A phenylalanine on a loop of the target sits between a strand and a helix of the starting design, a 64-residue minibinder. The target is a Coenzyme Q-binding protein COQ10 START domain-containing protein from unclassified Bdellovibrionales.

Target: MPKVERTEIFDVDIDSFYKVITDYEAYPSFVDGVSEIVVVKKTKTKAEVEFIINLIKKFSYSLDIKQKEGTGISWTLIKGDIFKKNTGGWILKDMKEKGTKVTYHLEVEFKGFAPQVVVNKLVANNLPAMMKAYYKKAKALKKVNDV

Starting binder: DNYEYFIMFAFKGGPFQPLVLEVPKGTPPEEIIKKIEELIEKYKDNPKAKELIELFLEEYKKAQ

This is the structural model for those sequences.
Amino acid sequence: MPKVERTEIFDVDIDSFYKVITDYEAYPSFVDGVSEIVVVKKTKTKAEVEFIINLIKKFSYSLDIKQKEGTGISWTLIKGDIFKKNTGGWILKDMKEKGTKVTYHLEVEFKGFAPQVVVNKLVANNLPAMMKAYYKKAKALKKVNDV
Amino acid sequence: DNYEYFIMFAFKGGPFQPLVLEVPKGTPPEEIIKKIEELIEKYKDNPKAKELIELFLEEYKKAQ
């Protein structure tokens, strides 16, 4: 099954970006469609997080997340209303003065009829805006912390 | 679980929001096709959404 991925170089430090992607309880404030987050377990290297999506149809899913400070996160699906598979991650590389190289990758499979070519286009068409939302949050976080 | 879920794309303004078509199990393919065609007309002013729903319809017909 093909993966969907996108890479950007963002003008923000790697620690700020990592902080944003691991601050799951803040997601409802800036990730479109996420209405609630339930953090079941969180340690320095692991998290179990339930995502509640409240769009036209309300659904939820839970991810098992591995975290590595300064490198990124990766996840697999524990359970979900509409997913058979949800595997993905953020990969971060410090580019020094050029910022942070950020790769988001995702592989999803839905319950029911969802042709993979349609699913892949769906995800790819929305990655730029989604990634930009995380960048903007990280940029704003660094400005506040520096002041 | 008495429903089937058809996952399609619809752009609603702003970030990604999936369109999920939920139908009773056993709904005839002709009725499902008609529902998808109604969605194409509904989203005719959103070329990206229309294109994805059209691609979905094409794939659905091949699977029948």

That phenylalanine is target F113. Binder Y5 and I7 hydrogen-bond to its backbone, while F6, F56, Y60 and A63 gather around it. Target residues are marked as such throughout, and all others are the binder's.

Nothing here is measured in a lab: structures and effects alike are computed predictions. Each mutant is made from and compared with the reference, the best design so far.

## Mutant 1

F16 has no steady partner, and P18 only grazes target L55. What does F16->Y + P18->M do?

Prediction: Predicted affinity is about level, so the reference stays. M18 reaches target F59, I82 and F110, and Y16 brushes target L55, V108 and N126, to no evident benefit.

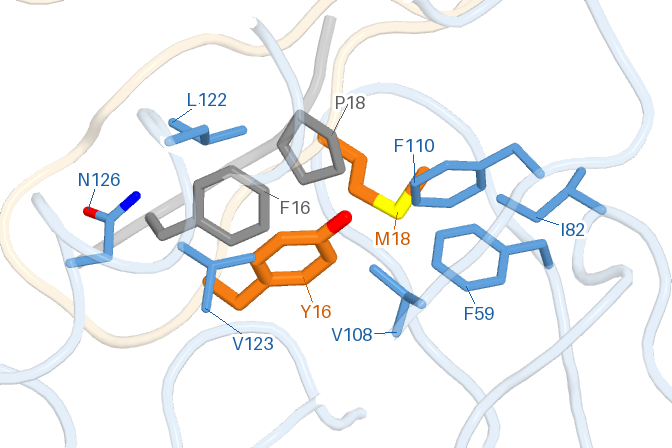
F16->Y + P18->M, with old side chains gray, new ones orange, and target residues including F59, I82 and F110 blue. In every panel, a dashed line is a polar contact in that particular model; some don't hold up in repeat predictions, and the text doesn't count them.

## Mutant 2

P15 skims target N126, while F56 rests on target F113 and P115. How does P15->S + F56->V fare?

Prediction: Expected binding hardly moves, and neither edit is kept. S15 hydrogen-bonds to target D32 and V56 meets target F113 and V118, but A63 loses target F113. Gains and losses may cancel.

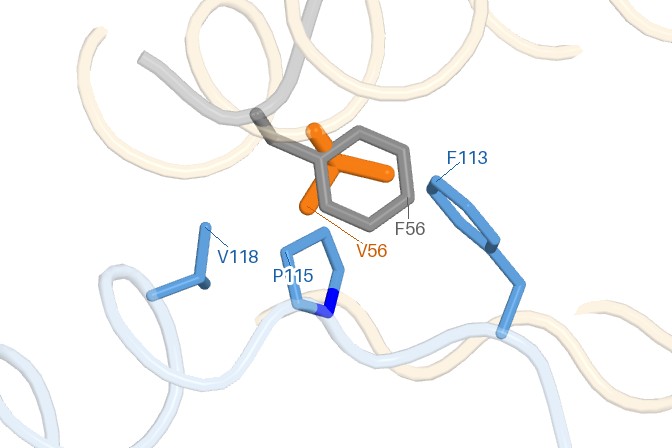
F56->V beside target F113, P115 and V118.

## Mutant 3

F9 lies against target L122, and P18 just reaches target L55. What follows from F9->A + P18->F?

Prediction: Predicted affinity is much the same, and the reference stands. The binder shifts, setting F18 on target L55 and V20 on target I56. Losses, including Y5's backbone bond to target F113, may offset this.

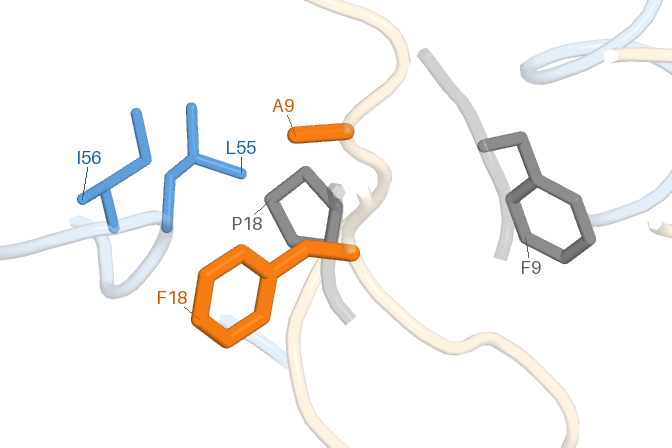
F9->A + P18->F near target L55 and I56, with the old binder laid onto the new pose.

## Mutant 4

Y5 and I7 bond to target F113, and I7 also touches target F110 and A114. What about Y5->V + I7->R?

Prediction: Modelled binding holds steady, so the edits are dropped. R7 lies along target I82, F110 and K111, hydrogen-bonding to the lysine's backbone. The bonds to target F113 survive, probably because they use only main-chain atoms.

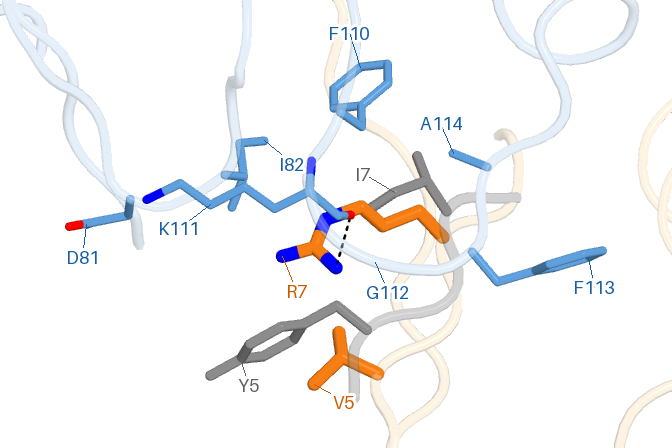
Y5->V + I7->R with target I82, F110, K111 and F113.

## Mutant 5

F9 and L55 meet a target helix at L122 and V118, respectively. Where does F9->L + L55->W lead?

Prediction: The mutant is expected to be a weaker binder and is set aside. It cannot be placed reliably on the target, so contacts offer no explanation.

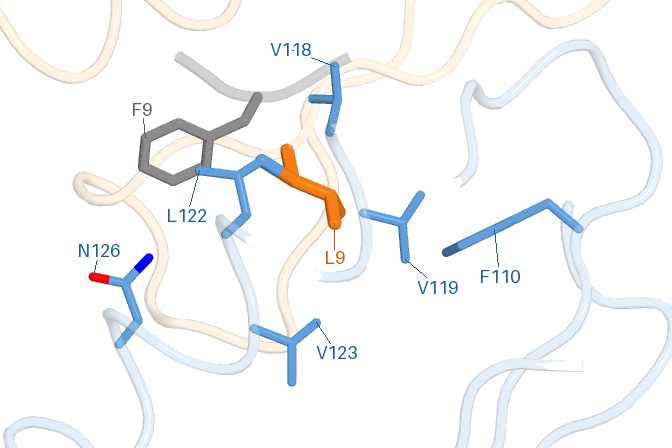
F9->L among target F110, V118 and L122.

## Mutant 6

E4 has no lasting contact, and F56 sits on target F113 and P115. Does E4->D + F56->W matter?

Prediction: Predicted affinity increases, and this becomes the reference. W56 keeps the same partners and D4 has none, while F16 gains target V123, V20 gains target I82, and E22 settles against target K57. The larger ring may seat the binder better, though neither edit is tested alone.

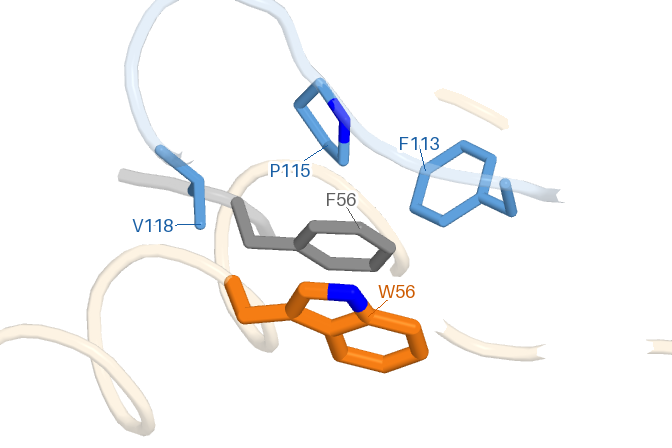
F56->W beside target F113, P115 and V118.

## Mutant 7

On the binder's second helix, E59 touches target P115 and V117, and Y60 touches target F113. What comes of E59->M + Y60->K?

Prediction: The pair is predicted to diminish binding sharply and is discarded. No dependable pose emerges. Trading an aromatic ring for a charge beside target F113 is one plausible cause.

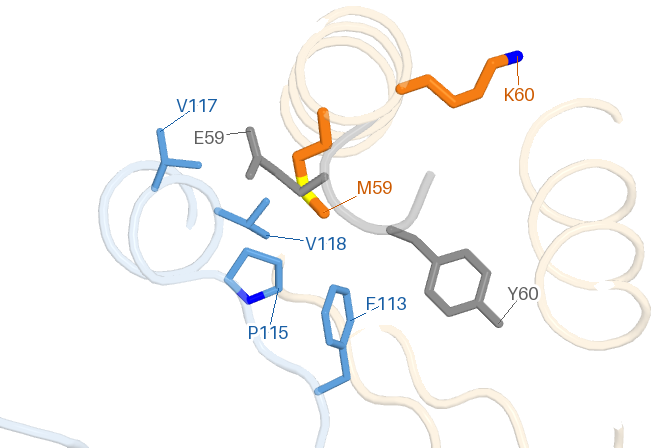
E59->M + Y60->K laid onto the earlier design's pose, near target F113, P115 and V117.

## Mutant 8

F6 leans on target F113, A10 grazes target L55 and L122, and M8 and Y43 lack steady partners. How does F6->M + M8->P + A10->L + Y43->F compare?

Prediction: It is predicted to bind more tightly, and all four edits carry forward. L10 nestles against target F110 and L122, whereas M6 and P8 make only glancing contact and F43 none. Leucine may fill hydrophobic space that alanine leaves open, but its share is not isolated.

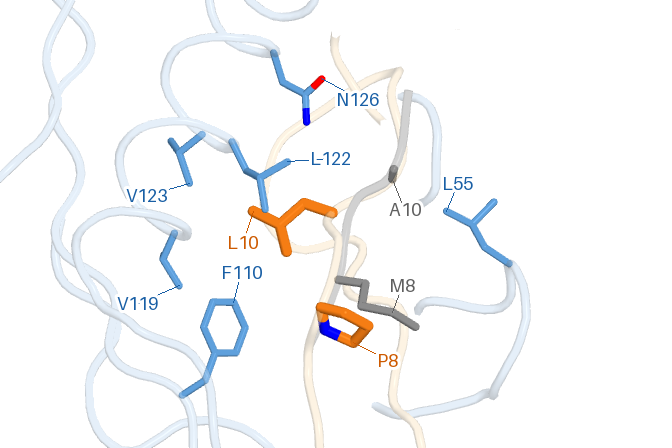
M8->P + A10->L with target L55, F110 and L122.

## Mutant 9

W56 now hydrogen-bonds to the backbone of target F113. F9 rests on target L122, P8 brushes it, and D4 has no partner. What does D4->N + P8->Y + F9->L + W56->F bring?

Prediction: Predicted affinity decreases, leaving the reference in place. L9 reaches target F110, V119 and L122, and F56 preserves the packing. Phenylalanine lacks tryptophan's ring NH, however, and the lost hydrogen bond may contribute.

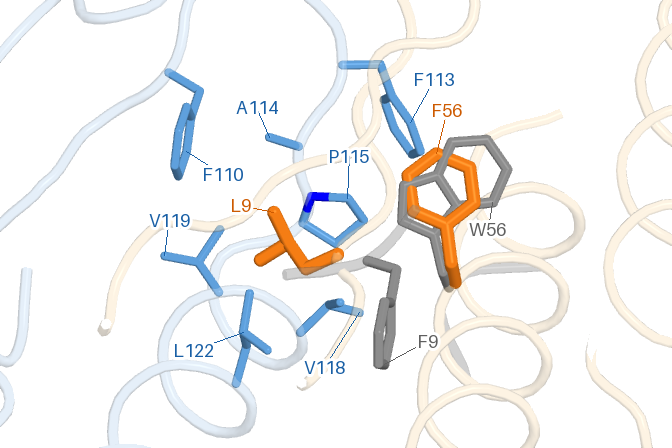
F9->L + W56->F among target F110, F113, V119 and L122.

## Mutant 10

F9 contacts target L122, and E59 contacts target P115. What happens with F9->Y + E59->Y?

Prediction: The two tyrosines are predicted to boost binding and join the reference. Y9 keeps target L122, Y59 spans target P115 and V118, and Q17 picks up target V34. A ring plausibly suits the nonpolar proline and valine better than a carboxylate, though either edit could be responsible.

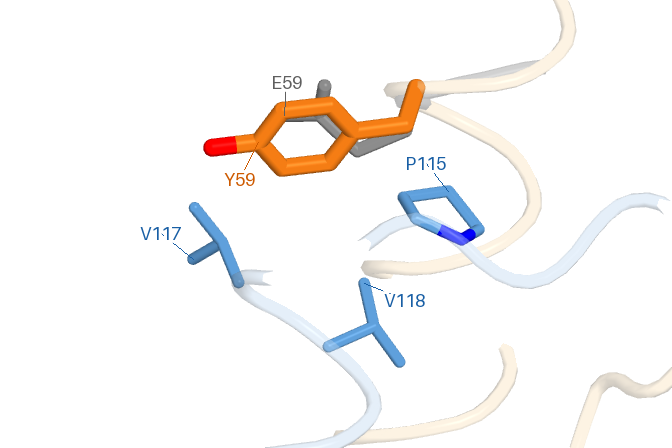
E59->Y near target P115, V117 and V118, with the old binder laid onto the new pose.

## Mutant 11

W56 bonds to target F113 and touches target V118, while Y59 covers target P115 and V118. What if both revert, through W56->F + Y59->E?

Prediction: This is expected to be a far weaker binder, so W56 and Y59 stay. Both replacements still touch the patch, but the hydrogen bond disappears and binder L55 loses target K121. The missing bond and reduced aromatic surface may both count.

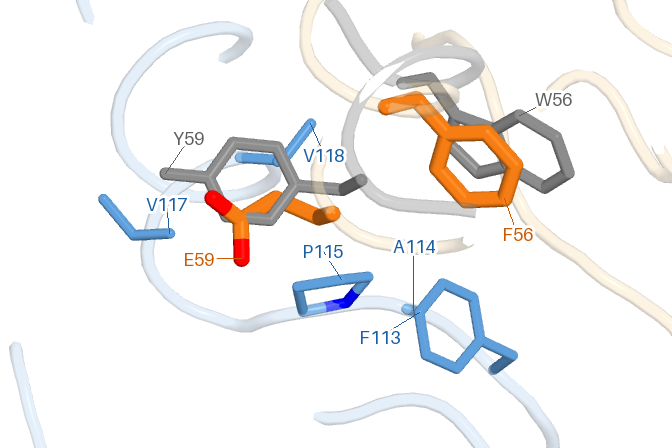
W56->F + Y59->E beside target F113, P115 and V118.

## Mutant 12

L21, on the second strand, meets target I56, and Y60 meets target F113. How does L21->N + Y60->K turn out?

Prediction: Predicted affinity decreases steeply, and the edits are dropped. The pose is uncertain. Both mutants carrying K60 fare badly, which casts suspicion on lysine without clearing the polar N21.

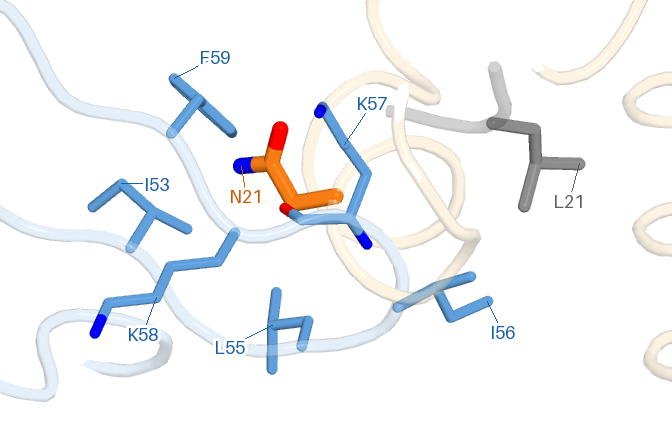
L21->N laid onto the earlier design's pose, near target L55, I56 and K57.

## Mutant 13

In the binder's loop, P8 skims target L122, K12 forms a salt bridge with target D32, and G14's backbone bonds to target Y134. F16 nestles among target L106, V123, L127 and M130. What results from P8->E + K12->M + G14->L + F16->M?

Prediction: The mutant is predicted to bind much more weakly and is not kept. Without a trustworthy pose the cause stays open, but losing the salt bridge, glycine's flexibility or the ring could each matter.

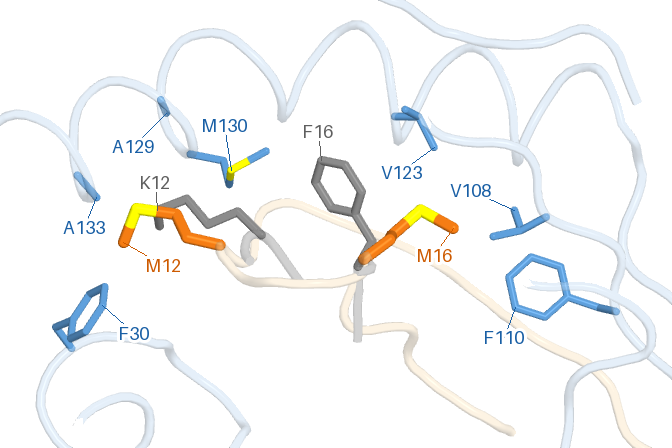
K12->M + F16->M with target V123, A129 and M130.

## Mutant 14

F11 lies against target D32 and L55, while K12 holds target D32 by a salt bridge and a backbone bond. What is the effect of F11->K + K12->P?

Prediction: The result is expected to be a stronger binder and becomes the reference. K11 takes over the salt bridge, and P12 makes a backbone bond to target G33 while touching target N126 and M130. New hydrogen bonds link Y9 to target N126 and G14 to target Y104. Together, the edits may stiffen the loop while preserving the charge pair.

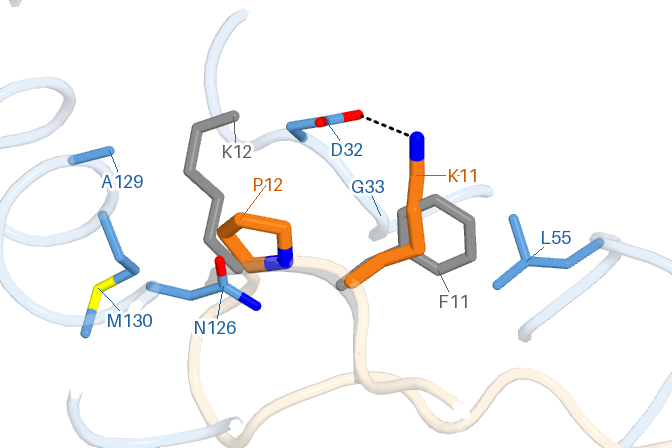
F11->K + K12->P among target D32, G33, N126 and M130.

## Mutant 15

K11 and P12 engage target D32 and G33, and P15 tucks against target F51, L63 and W75. Binder L55 touches target V118 and K121. Where does K11->W + P12->D + P15->Q + L55->F land?

Prediction: These edits are predicted to diminish binding greatly, and none is retained. No reliable placement is found. Possible causes include swapping positive charge for negative near target D32 and putting a polar amide in a hydrophobic pocket.

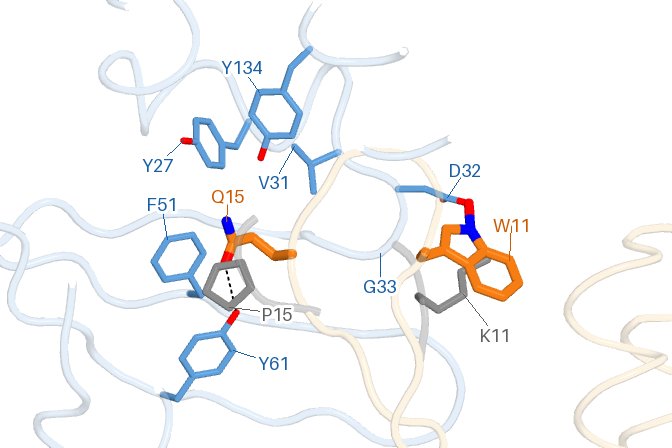
K11->W + P15->Q near target D32, G33 and F51.

## Mutant 16

Y9 bonds to target N126, K48 touches target N125, and W56 and Y59 cover target F113, P115, V117 and V118. What does Y9->L + K48->F + W56->F + Y59->E give?

Prediction: Predicted affinity decreases by a wide margin, and the reference holds. L9 and F48 scarcely reach the target, the hydrogen bonds from positions 9 and 56 vanish, and I7 loses its backbone bond to target F113. Several losses probably add up.

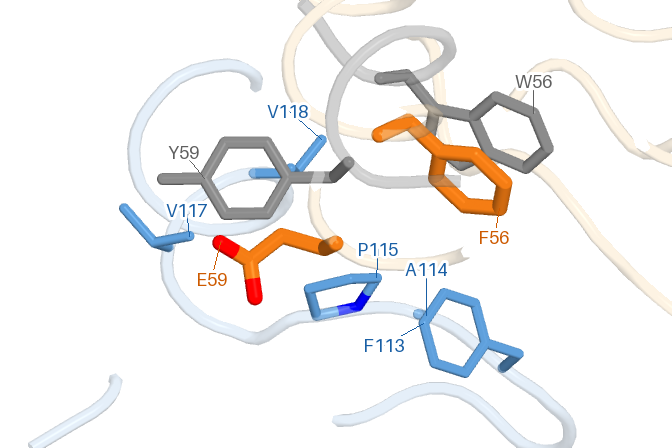
W56->F + Y59->E with target F113, P115 and V117.

## What the target wants

The best design overall is mutant 14, predicted to bind far more tightly than the start, with a confidently modelled interface.

Final binder: DNYDYMIPYLKPGGPFQPLVLEVPKGTPPEEIIKKIEELIEKFKDNPKAKELIELWLEYYKKAQ

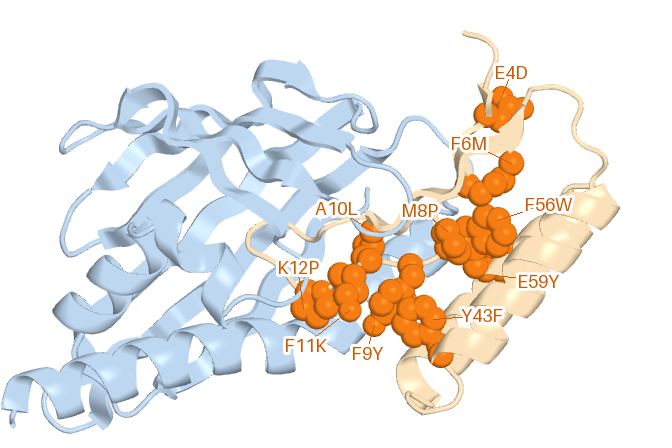
The final complex, with the target pale blue, the binder pale orange, and side chains that differ from the start as orange spheres.

Around target F113, P115 and V118, the predictions favor large aromatics at binder W56, Y59 and Y60, with tryptophan also donating a hydrogen bond. Positions 5 and 7 pair with the target's backbone and tolerate other side chains.

In the binder's loop, they favor Y9 and hydrophobic L10 against target L122, a positive K11 by target D32, then P12 and G14. Nonpolar P15, F16, P18 and V20 occupy hydrophobic surfaces, and acidic E22 pairs with target K57.

The predictions argue against lysine at 60, reverting 56 and 59 together, and replacing much of the stretch from 11 to 16 at once. Because every edit is tested alongside others, each single-position preference remains an inference.